# Reshaping a nanobody against an ArsR family regulator

A lone proline sat in the binding site, on a greasy stretch of loop that ran on through two valines and a phenylalanine. That loop, a second loop and nearby helices formed the surface offered to a nanobody by the target, an ArsR family transcriptional regulator from Haloferacales.

Target sequence: MEQREEPPAGMLDELARVPVDEALDALNHSQRREVLMKLLTRDSQESLPVVFADSKGSADELDRAVTADYAHLSKLAEYGFISWNRDTQEVTQGSNFGDIDPLLQLLADNEAELPDSWL

Starting nanobody: QVQLQESGGGLVQAGGSLRLSCAGSGRMSSIYAMAWFRQAPGKEREFVSSILWDDGAAVYRDSVKGRFTIARDNAANAVYLQMNSLKPEDTAVYYCAATESWVSEFYWGQGTQVTVSS

This is the structural model for those sequences.
């Protein structure tokens, strides 16, 4: 039982592989938090549908809205936290989801202590 | 809690047009967006088009842009897909879908067959 009270060196190495700045950057927007927290309750192969939020106006607004939605999913995919299938418009846990999973679980377990605007 | 029923499918020659309809019932006040998907035999179901329920902003897959137009009628709880310049590769079962947020499970209709002959 003593080994379970202190994480194995491999477990600490896995946590250290995700720079704190990347994890914080992933969580630094409500939509990215929503995606990651919904994926937390799913199996690694279970998909989560997404619908693009298009612009509500001029071509300039449309371009910016499409870019913003793309940037959120693209950022999470670049970090490896999600896998995004654009043909089916579905996301799944990415290859690095296990690296942010412990942080997401800690936040989920303490949701009552988080600001109301967290999600 | 939301039920969807598609109609308007059928057989049409290449270059032709078809208009699909989807009637929604139930708790439509919670709907964020509606969408059309399609599935050809032996292939994954693929996104075709979506429309935000509140402001009508629409998105299309690249292969249907300029040919297909999605529209909504909030008062009728309905969404439509006008399909012009149809090609044999558009042959599929077309599914209406609705979702309560940009990242949520879909409610699905039963599907309507569209067949485009050359």
């Amino acid at each position: 039982m003593e080994q379970r009270e202190e994480p194995p060196a491999g477990m600490l190495d896995e946590l250290a592989r995700v720079p704190v700045d990347e994890a914080l950057d992933a969580l630094n927007h409500s939509q990215r938090r929503e995606v990651l927290m919904k994926l937390l309750t799913r199996d690694s192969q279970e998909s989560l549908p997404v619908v693009f939020a298009d612009s509500k106006g001029s071509a300039d607004e449309l371009d910016r809205a499409v870019t913003a939605d793309y940037a959120h999913l693209s950022k999470l995919a670049e970090y490896g936290f999600i896998s995004w299938n654009r043909d089916t418009q579905e996301v799944t846990q990415g290859s690095n989801f296990g690296d942010i999973d412990p942080l997401l679980q800690l936040l989920a377990d303490n949701e009552a202590e988080l600001p109301d605007s967290w999600l | 809690q939301v039920q969807l029923q598609e109609s308007g499918g059928g057989l049409v020659q290449a270059g032709g047009s078809l208009r699909l309809s989807c009637a929604g019932s139930g708790r439509m006040s919670s709907i964020y967006a509606m969408a059309w998907f399609r599935q050809a035999p032996g292939k994954e179901r693929e996104f075709v088009s979506s429309i935000l329920w509140d402001d009508g902003a629409a998105v299309y897959r690249d292969s249907v842009k300029g040919r297909f137009t999605i529209a909504r009628d909030n008062a009728a709880n309905a969404v439509y897909l006008q399909m012009n310049s149809l090609k044999p590769e558009d042959t599929a079962v077309y599914y209406c879908a609705a979702t309560e947020s940009w990242v949520s499970e879909f409610y699905w209709g039963q599907g309507t067959q569209v067949t485009v002959s050359s």

All structures and binding effects here were computed, not measured. Numbering runs sequentially along each chain rather than following an antibody scheme.

In the starting model, the nanobody's third binding loop, CDR3, paired its backbone with target Pro49 and Val51. Its CDR2 lay against target Ala53 and Asp54, and its framework met target Asp87, Thr88 and Gln89. Each mutant was built from, and compared with, the best design so far, called the baseline.

## 1. Tyr32Lys

Following Tyr32Lys, the complex showed severely impaired predicted binding. The CDR1 tyrosine had only grazed target Ala53, and the mutant could not be placed reliably on the target. That faint contact did not explain so large a loss.

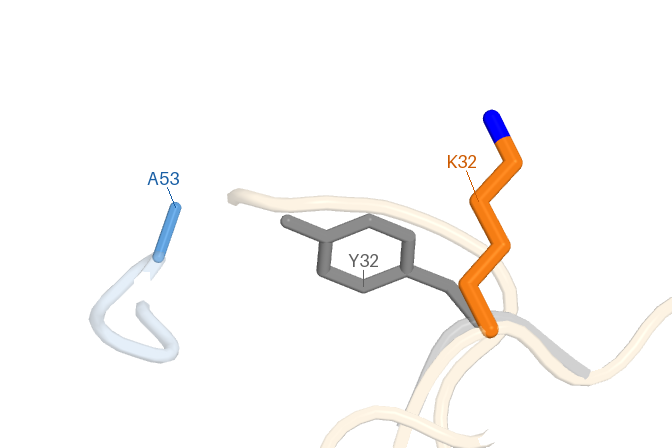
Tyr32Lys laid onto the earlier pose near target Ala53, with the old side chain gray, the new one orange and the target blue. Throughout, dashed lines are the polar contacts of just the one model drawn; the discussion ignores those that don't recur across predictions.

## 2. Ala33Val and Trp102Ile

After Ala33Val and Trp102Ile, the nanobody was predicted to hold the target more loosely than the baseline did, and its position was uncertain. Ala33 in CDR1 had hardly touched target Val51, whereas Trp102 in CDR3 had rested against target Gln31, Val35 and Leu73 and hydrogen-bonded to Glu34. Isoleucine lacks both the broad ring and its NH donor, a plausible cause, although the substitutions were not separated.

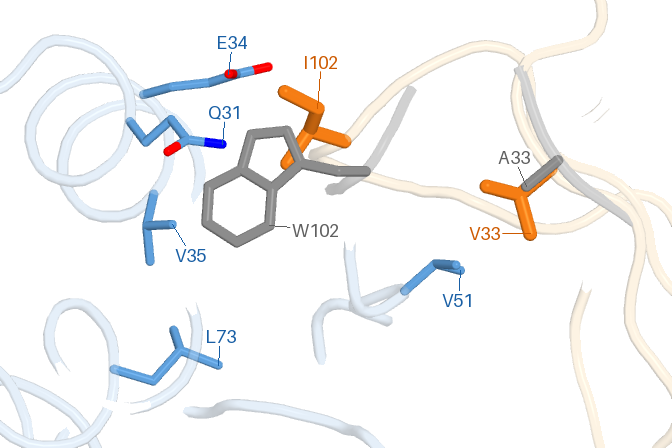
Trp102Ile and Ala33Val laid onto the earlier pose, with target Gln31, Glu34, Val35, Val51 and Leu73.

## 3. Ser101Asp

In terms of modelled binding, Ser101Asp was neither a gain nor a loss. The CDR3 serine had brushed target Glu34 and Lys38. Aspartate formed a salt bridge with the lysine but also sat near the negative glutamate, so attraction and repulsion may have cancelled. Serine stayed.

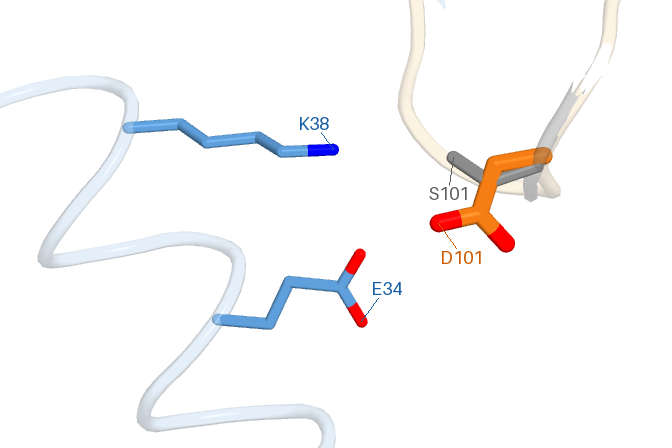
Ser101Asp beside target Glu34 and Lys38.

## 4. Ser50Asp and Phe106Leu

With Ser50Asp and Phe106Leu, affinity was expected to stay put. In CDR2, Asp50 leaned on target Val51, which serine had scarcely reached. In CDR3, the smaller Leu106 kept target Pro49 but let go of that same valine. One contact perhaps offset the other, and neither substitution was kept.

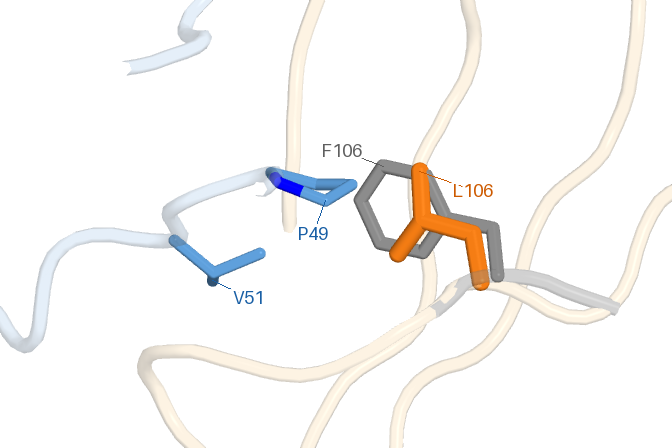
Phe106Leu beside target Pro49 and Val51.

## 5. Val103Thr

Swapping in Val103Thr made a far weaker predicted binder, with no dependable pose. This CDR3 valine had nestled among target Val35, Leu48 and Val50. Threonine has almost the same shape but trades a methyl for a hydroxyl, which was probably costly to bury among hydrocarbons.

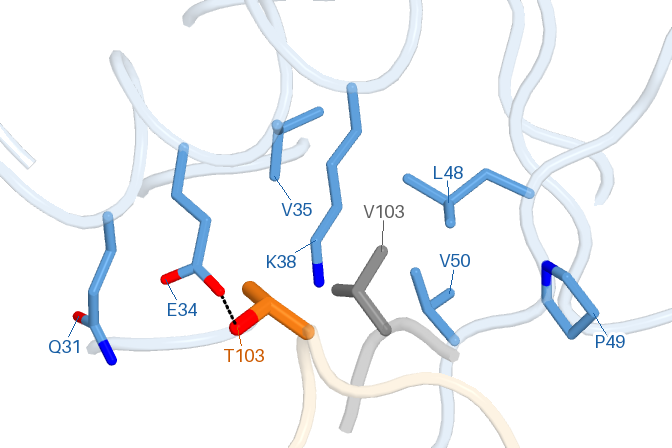
Val103Thr among target Val35, Lys38, Leu48 and Val50.

## 6. Val59Met

Following Val59Met, the complex showed improved computed binding, and this mutant became the baseline. The CDR2 valine had contacted only target Asp54, while the longer, flexible methionine lay along Phe52, Ala53 and Asp54.

The extra reach seemed to settle other parts of the nanobody too. Its Ser50 and Ala58 gained hydrogen bonds to the backbone of target Phe52 and Asp54, respectively, and its Tyr32 now met target Val51.

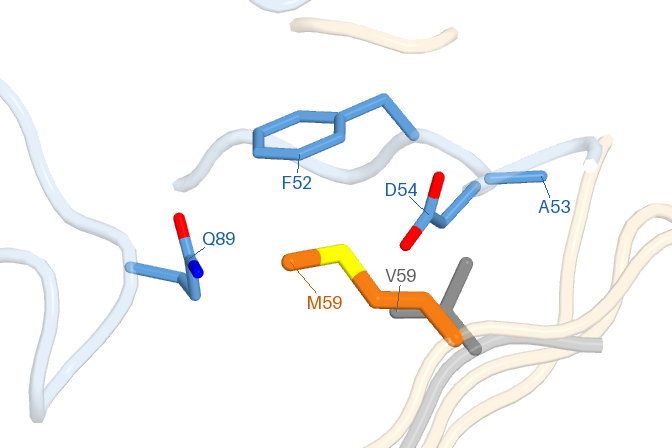
Val59Met alongside target Phe52, Ala53 and Asp54.

## 7. Ala33Thr and Glu105Trp

After Ala33Thr and Glu105Trp, the predicted grip was much looser than the baseline's, and no trustworthy pose emerged. Ala33 had sat against target Val51, and Glu105 in CDR3 had formed a salt bridge with target Arg42. Crowding at the first position, or a bulky neutral ring replacing the charge at the second, could have been responsible.

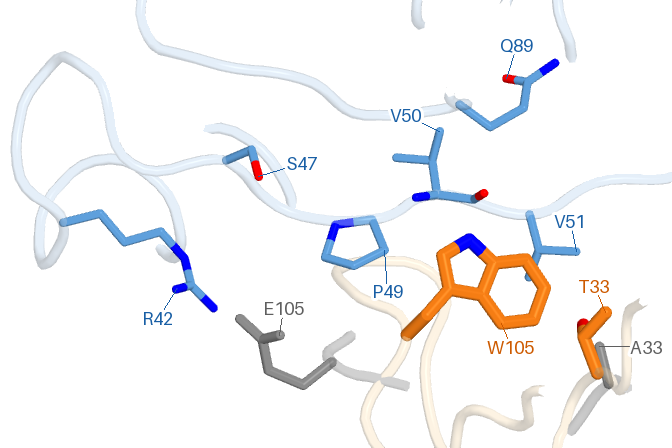
Glu105Trp and Ala33Thr laid onto the earlier pose, with target Arg42, Pro49 and Val51.

## 8. Tyr32Asn and Leu52Tyr

For predicted binding, Tyr32Asn with Leu52Tyr was a long step backward. Asn32 lost the tyrosine's contact with target Val51, while Tyr52 in CDR2 touched target Ala53 just as leucine had. The salt bridge from framework Arg61 to target Asp87 also disappeared. The earlier lysine mutant made the loss of Tyr32 a suspect, though the bulkier Tyr52 may have contributed.

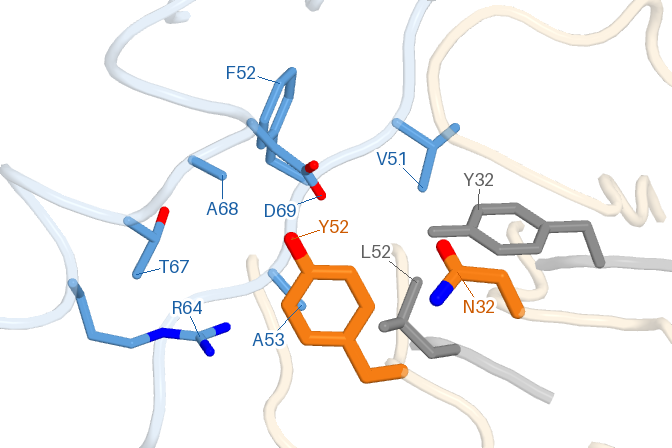
Leu52Tyr and Tyr32Asn near target Val51, Phe52, Ala53 and Asp69.

## 9. Glu105Asp

With Glu105Asp, affinity was expected to hold steady. Aspartate is one carbon shorter than glutamate but still paired with target Arg42, suggesting that charge mattered more than length here. The baseline did not change.

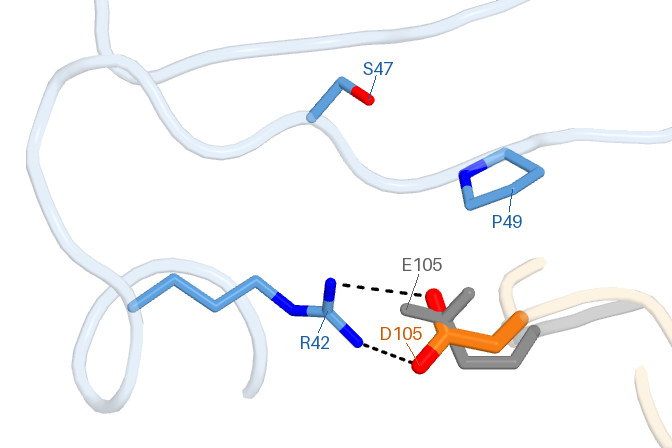
Glu105Asp near target Arg42, Ser47 and Pro49.

## 10. Ser104Gly and Phe106Arg

Swapping in Ser104Gly and Phe106Arg gave a stronger predicted binder, and both were carried forward. In CDR3, Gly104 preserved serine's backbone hydrogen bond with target Pro49. Arg106 rested on that proline as phenylalanine had, but added hydrogen bonds to the backbone of target Val50, Thr88 and Gln89, plus a salt bridge with Glu90.

Arginine's greasy stem and donor-rich tip appeared to suit this meeting point of two target loops, although the pair alone could not assign the credit.

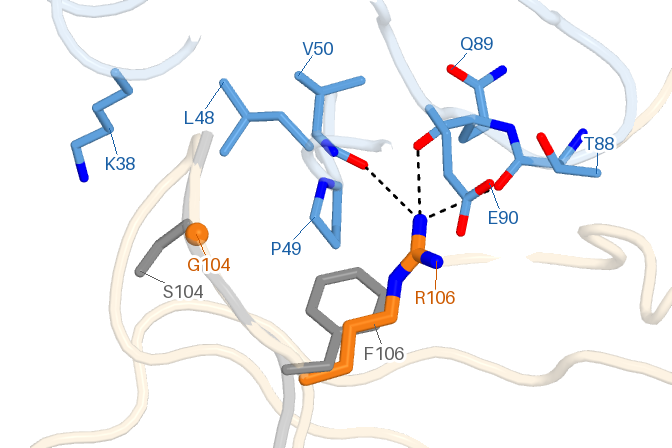
Phe106Arg and Ser104Gly with target Pro49, Val50, Thr88, Gln89 and Glu90.

## 11. Thr99Gln and Glu105Asp

Following Thr99Gln and Glu105Asp, modelled binding improved, making this the new baseline. In CDR3, Gln99 pressed against target Val51, which threonine had only skimmed. Asp105 kept the bridge to target Arg42, while Arg106 lost its bridge to target Glu90. Since Glu105Asp alone had been neutral on an earlier baseline, glutamine was the likelier source of the gain.

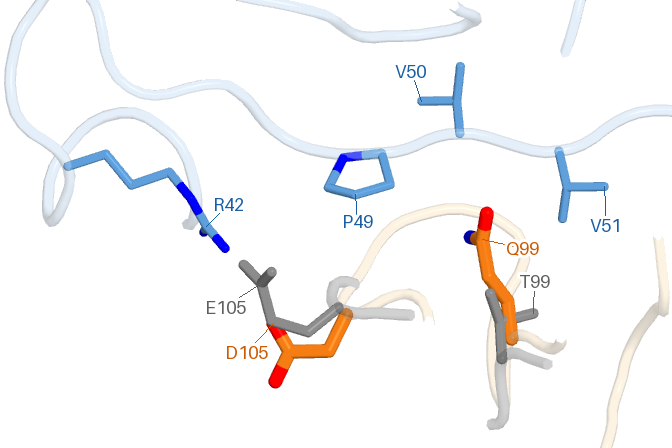
Glu105Asp and Thr99Gln with target Arg42, Pro49, Val50 and Val51.

## 12. Ala57Leu and Ser101Asn

After Ala57Leu and Ser101Asn, the nanobody was predicted to hold on about as tightly as the baseline. Leu57 in CDR2 remained, like alanine, at the fringe of target Ala53, Asp54 and Lys56. Asn101 turned a glancing contact with target Glu34 into a hydrogen bond, perhaps worth little more than the bonds to water it replaced. Neither was kept.

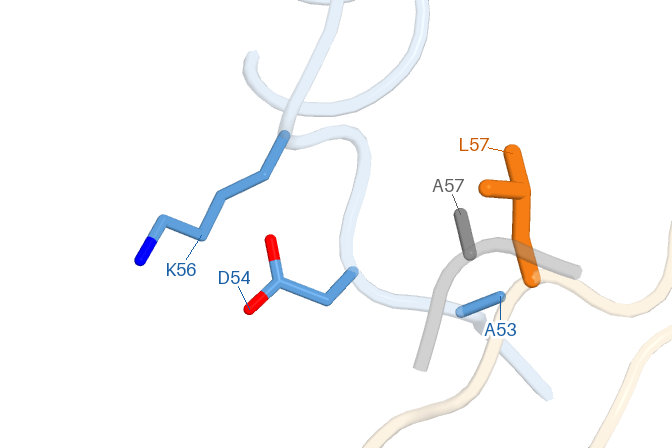
Ala57Leu near target Ala53, Asp54 and Lys56.

## 13. Tyr32Gly and Asp105Gly

In terms of computed binding, Tyr32Gly with Asp105Gly was a major setback. In this baseline, Tyr32 had lain against target Val51 and hydrogen-bonded to target Asp69, while Asp105 had paired with target Arg42. Neither glycine held a stable contact. The missing side chains, and possibly floppier loops, could account for the drop.

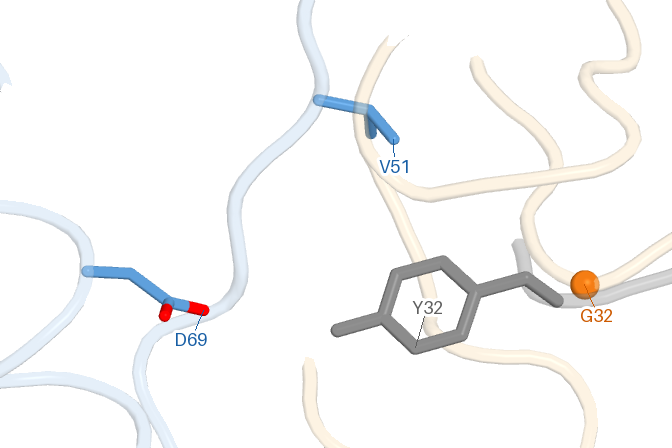
Tyr32Gly near target Val51 and Asp69.

## 14. Gly104Ser

With the reversion Gly104Ser, predicted affinity stayed about level. The hydrogen bond to target Pro49 ran through the backbone, so either residue could supply it. Arg106 regained its bridge to target Glu90 without evident benefit. Glycine remained in the baseline, but now looked like a passenger in the tenth mutant.

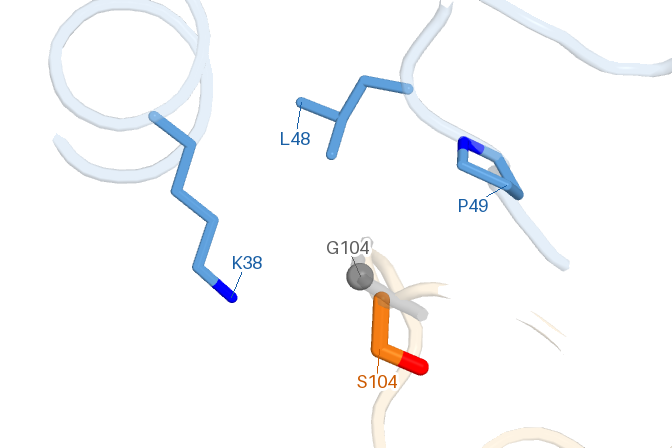
Gly104Ser beside target Lys38, Leu48 and Pro49.

## 15. Ser101His

Swapping in Ser101His left predicted binding much like the baseline's. Serine had lightly touched target Glu34, Lys38 and Val51, and histidine merely brushed the last two. The ring apparently found no surface to settle on and was not retained.

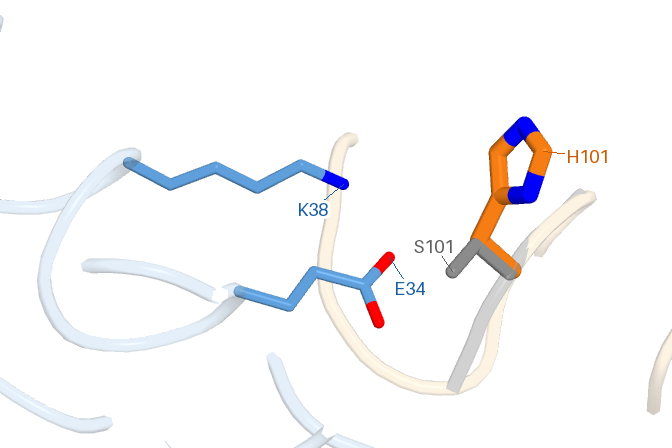
Ser101His near target Glu34 and Lys38.

## 16. Gln99Asn and Ser101Asn

Following Gln99Asn and Ser101Asn, the complex showed essentially unchanged modelled binding, and the baseline stood. Asn99 still reached target Val51, so the shorter amide seemed sufficient. Asn101 stayed peripheral, this time without a hydrogen bond to target Glu34.

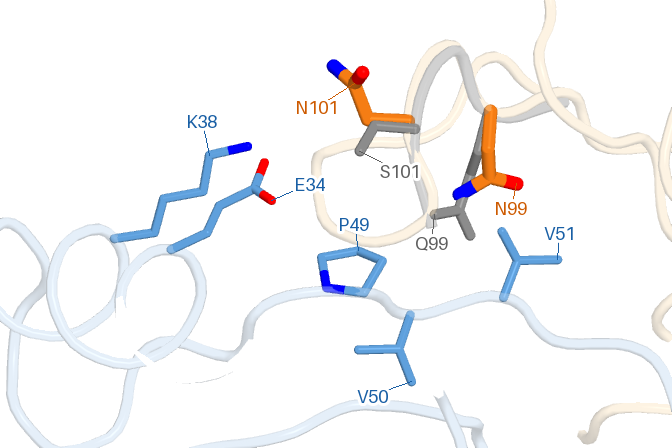
Gln99Asn and Ser101Asn with target Glu34, Lys38 and Val51.

## 17. Arg106Phe

After Arg106Phe, the nanobody was expected to hold on far more loosely than the baseline. Phenylalanine still covered target Pro49 but could not donate arginine's hydrogen bonds to the backbone of target Val50, Thr88 and Gln89. This reversion isolated the arginine's value. Because its bridge to target Glu90 had come and gone without tracking the outcomes, those backbone bonds were probably what counted.

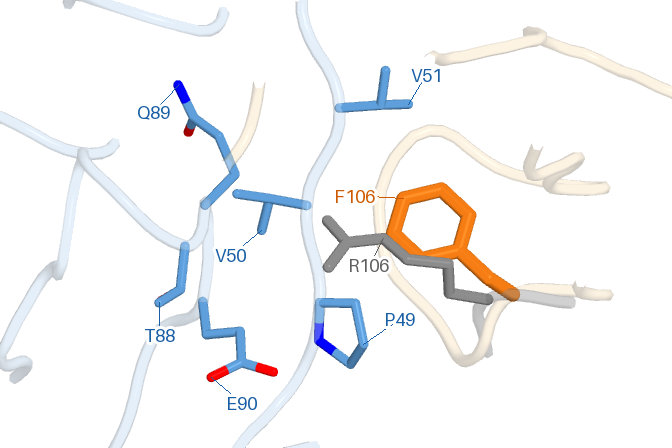
Arg106Phe with target Pro49, Val50, Thr88, Gln89 and Glu90.

## 18. Trp102Val and Gly104Met

For predicted binding, Trp102Val with Gly104Met was a large step backward. Val102 touched target Gln31 and Glu34 but lost the tryptophan's contacts with target Val35, Phe52 and Leu73, along with its hydrogen bond to Glu34. Met104 spread over target Lys38, Arg42 and Leu48, while the neighboring Asp105 lost its salt bridge. Either substitution could have done harm, and the new methionine contacts did not compensate.

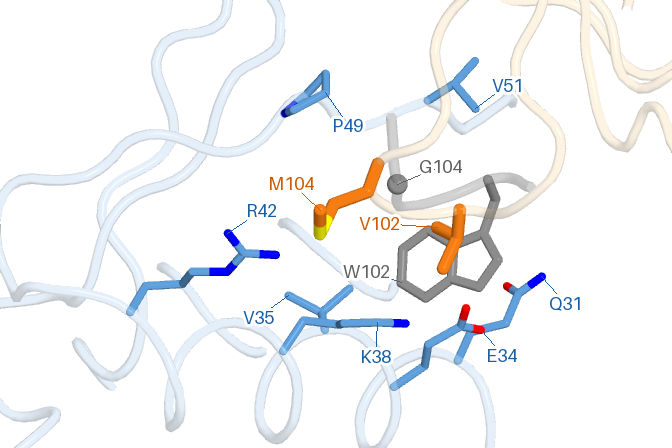
Trp102Val and Gly104Met with target Gln31, Glu34, Val35, Lys38 and Arg42.

## 19. Gln99Leu and Trp102His

With Gln99Leu and Trp102His, affinity was expected to fall sharply. Leu99 maintained the contact with target Val51. His102 kept the hydrogen bonds to target Glu34 and Val51 but no longer reached Val35, Phe52 or Leu73, and several CDR2 contacts vanished as well. The likeliest reading was that polar bonds could not replace tryptophan's broad hydrophobic face, though a cost from leucine was not excluded.

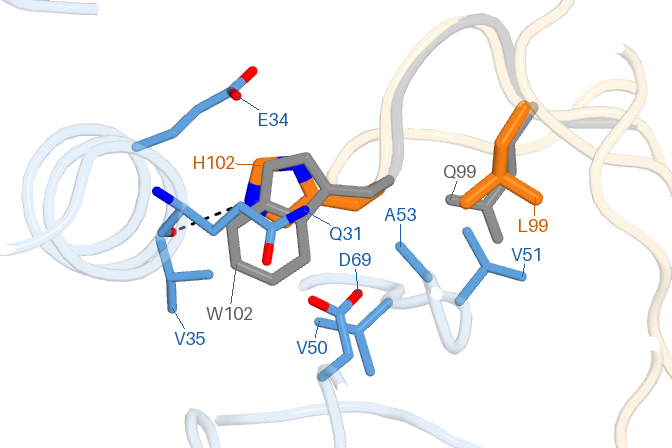
Trp102His and Gln99Leu with target Gln31, Glu34, Val35 and Val51.

## What this target wanted

The best design was the eleventh mutant, carrying Val59Met, Thr99Gln, Ser104Gly, Glu105Asp and Phe106Arg. It was predicted to bind far better than the starting nanobody, with a confidently modelled interface.

Final nanobody: QVQLQESGGGLVQAGGSLRLSCAGSGRMSSIYAMAWFRQAPGKEREFVSSILWDDGAAMYRDSVKGRFTIARDNAANAVYLQMNSLKPEDTAVYYCAAQESWVGDRYWGQGTQVTVSS

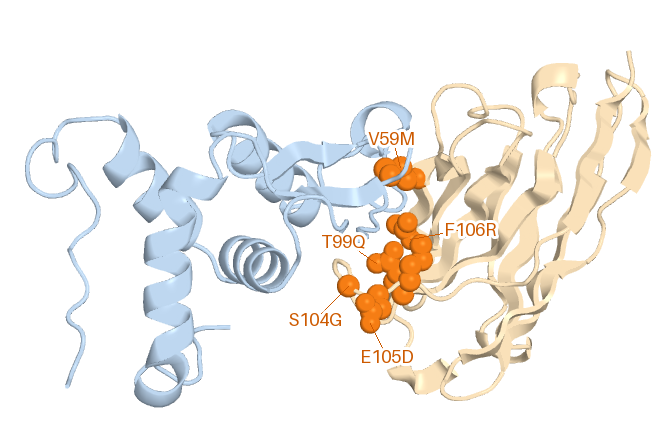
The final complex, with the target pale blue, the nanobody pale orange and side chains that differ from the start as orange spheres.

The predictions favored a CDR3 that paired its backbone with target Pro49 and Val51 while covering the adjacent hydrophobic surface. On the binder, that meant a nonpolar valine at 103 and probably a large aromatic at 102, although the tryptophan was never replaced alone. They also favored arginine at 106 to bond with the backbone of two target loops, either acid at 105 facing target Arg42, and an amide at 99 against target Val51. Outside CDR3, they preferred methionine at 59, stretched along target Phe52 to Asp54, and tyrosine at 32.

Binder position 101 tolerated several side chains without reward, and 104 accepted glycine or serine. The predictions argued against putting a hydroxyl at 103, removing Tyr32 or Arg106 and, on the less direct evidence of paired substitutions, shrinking Trp102 or giving up the negative charge at 105.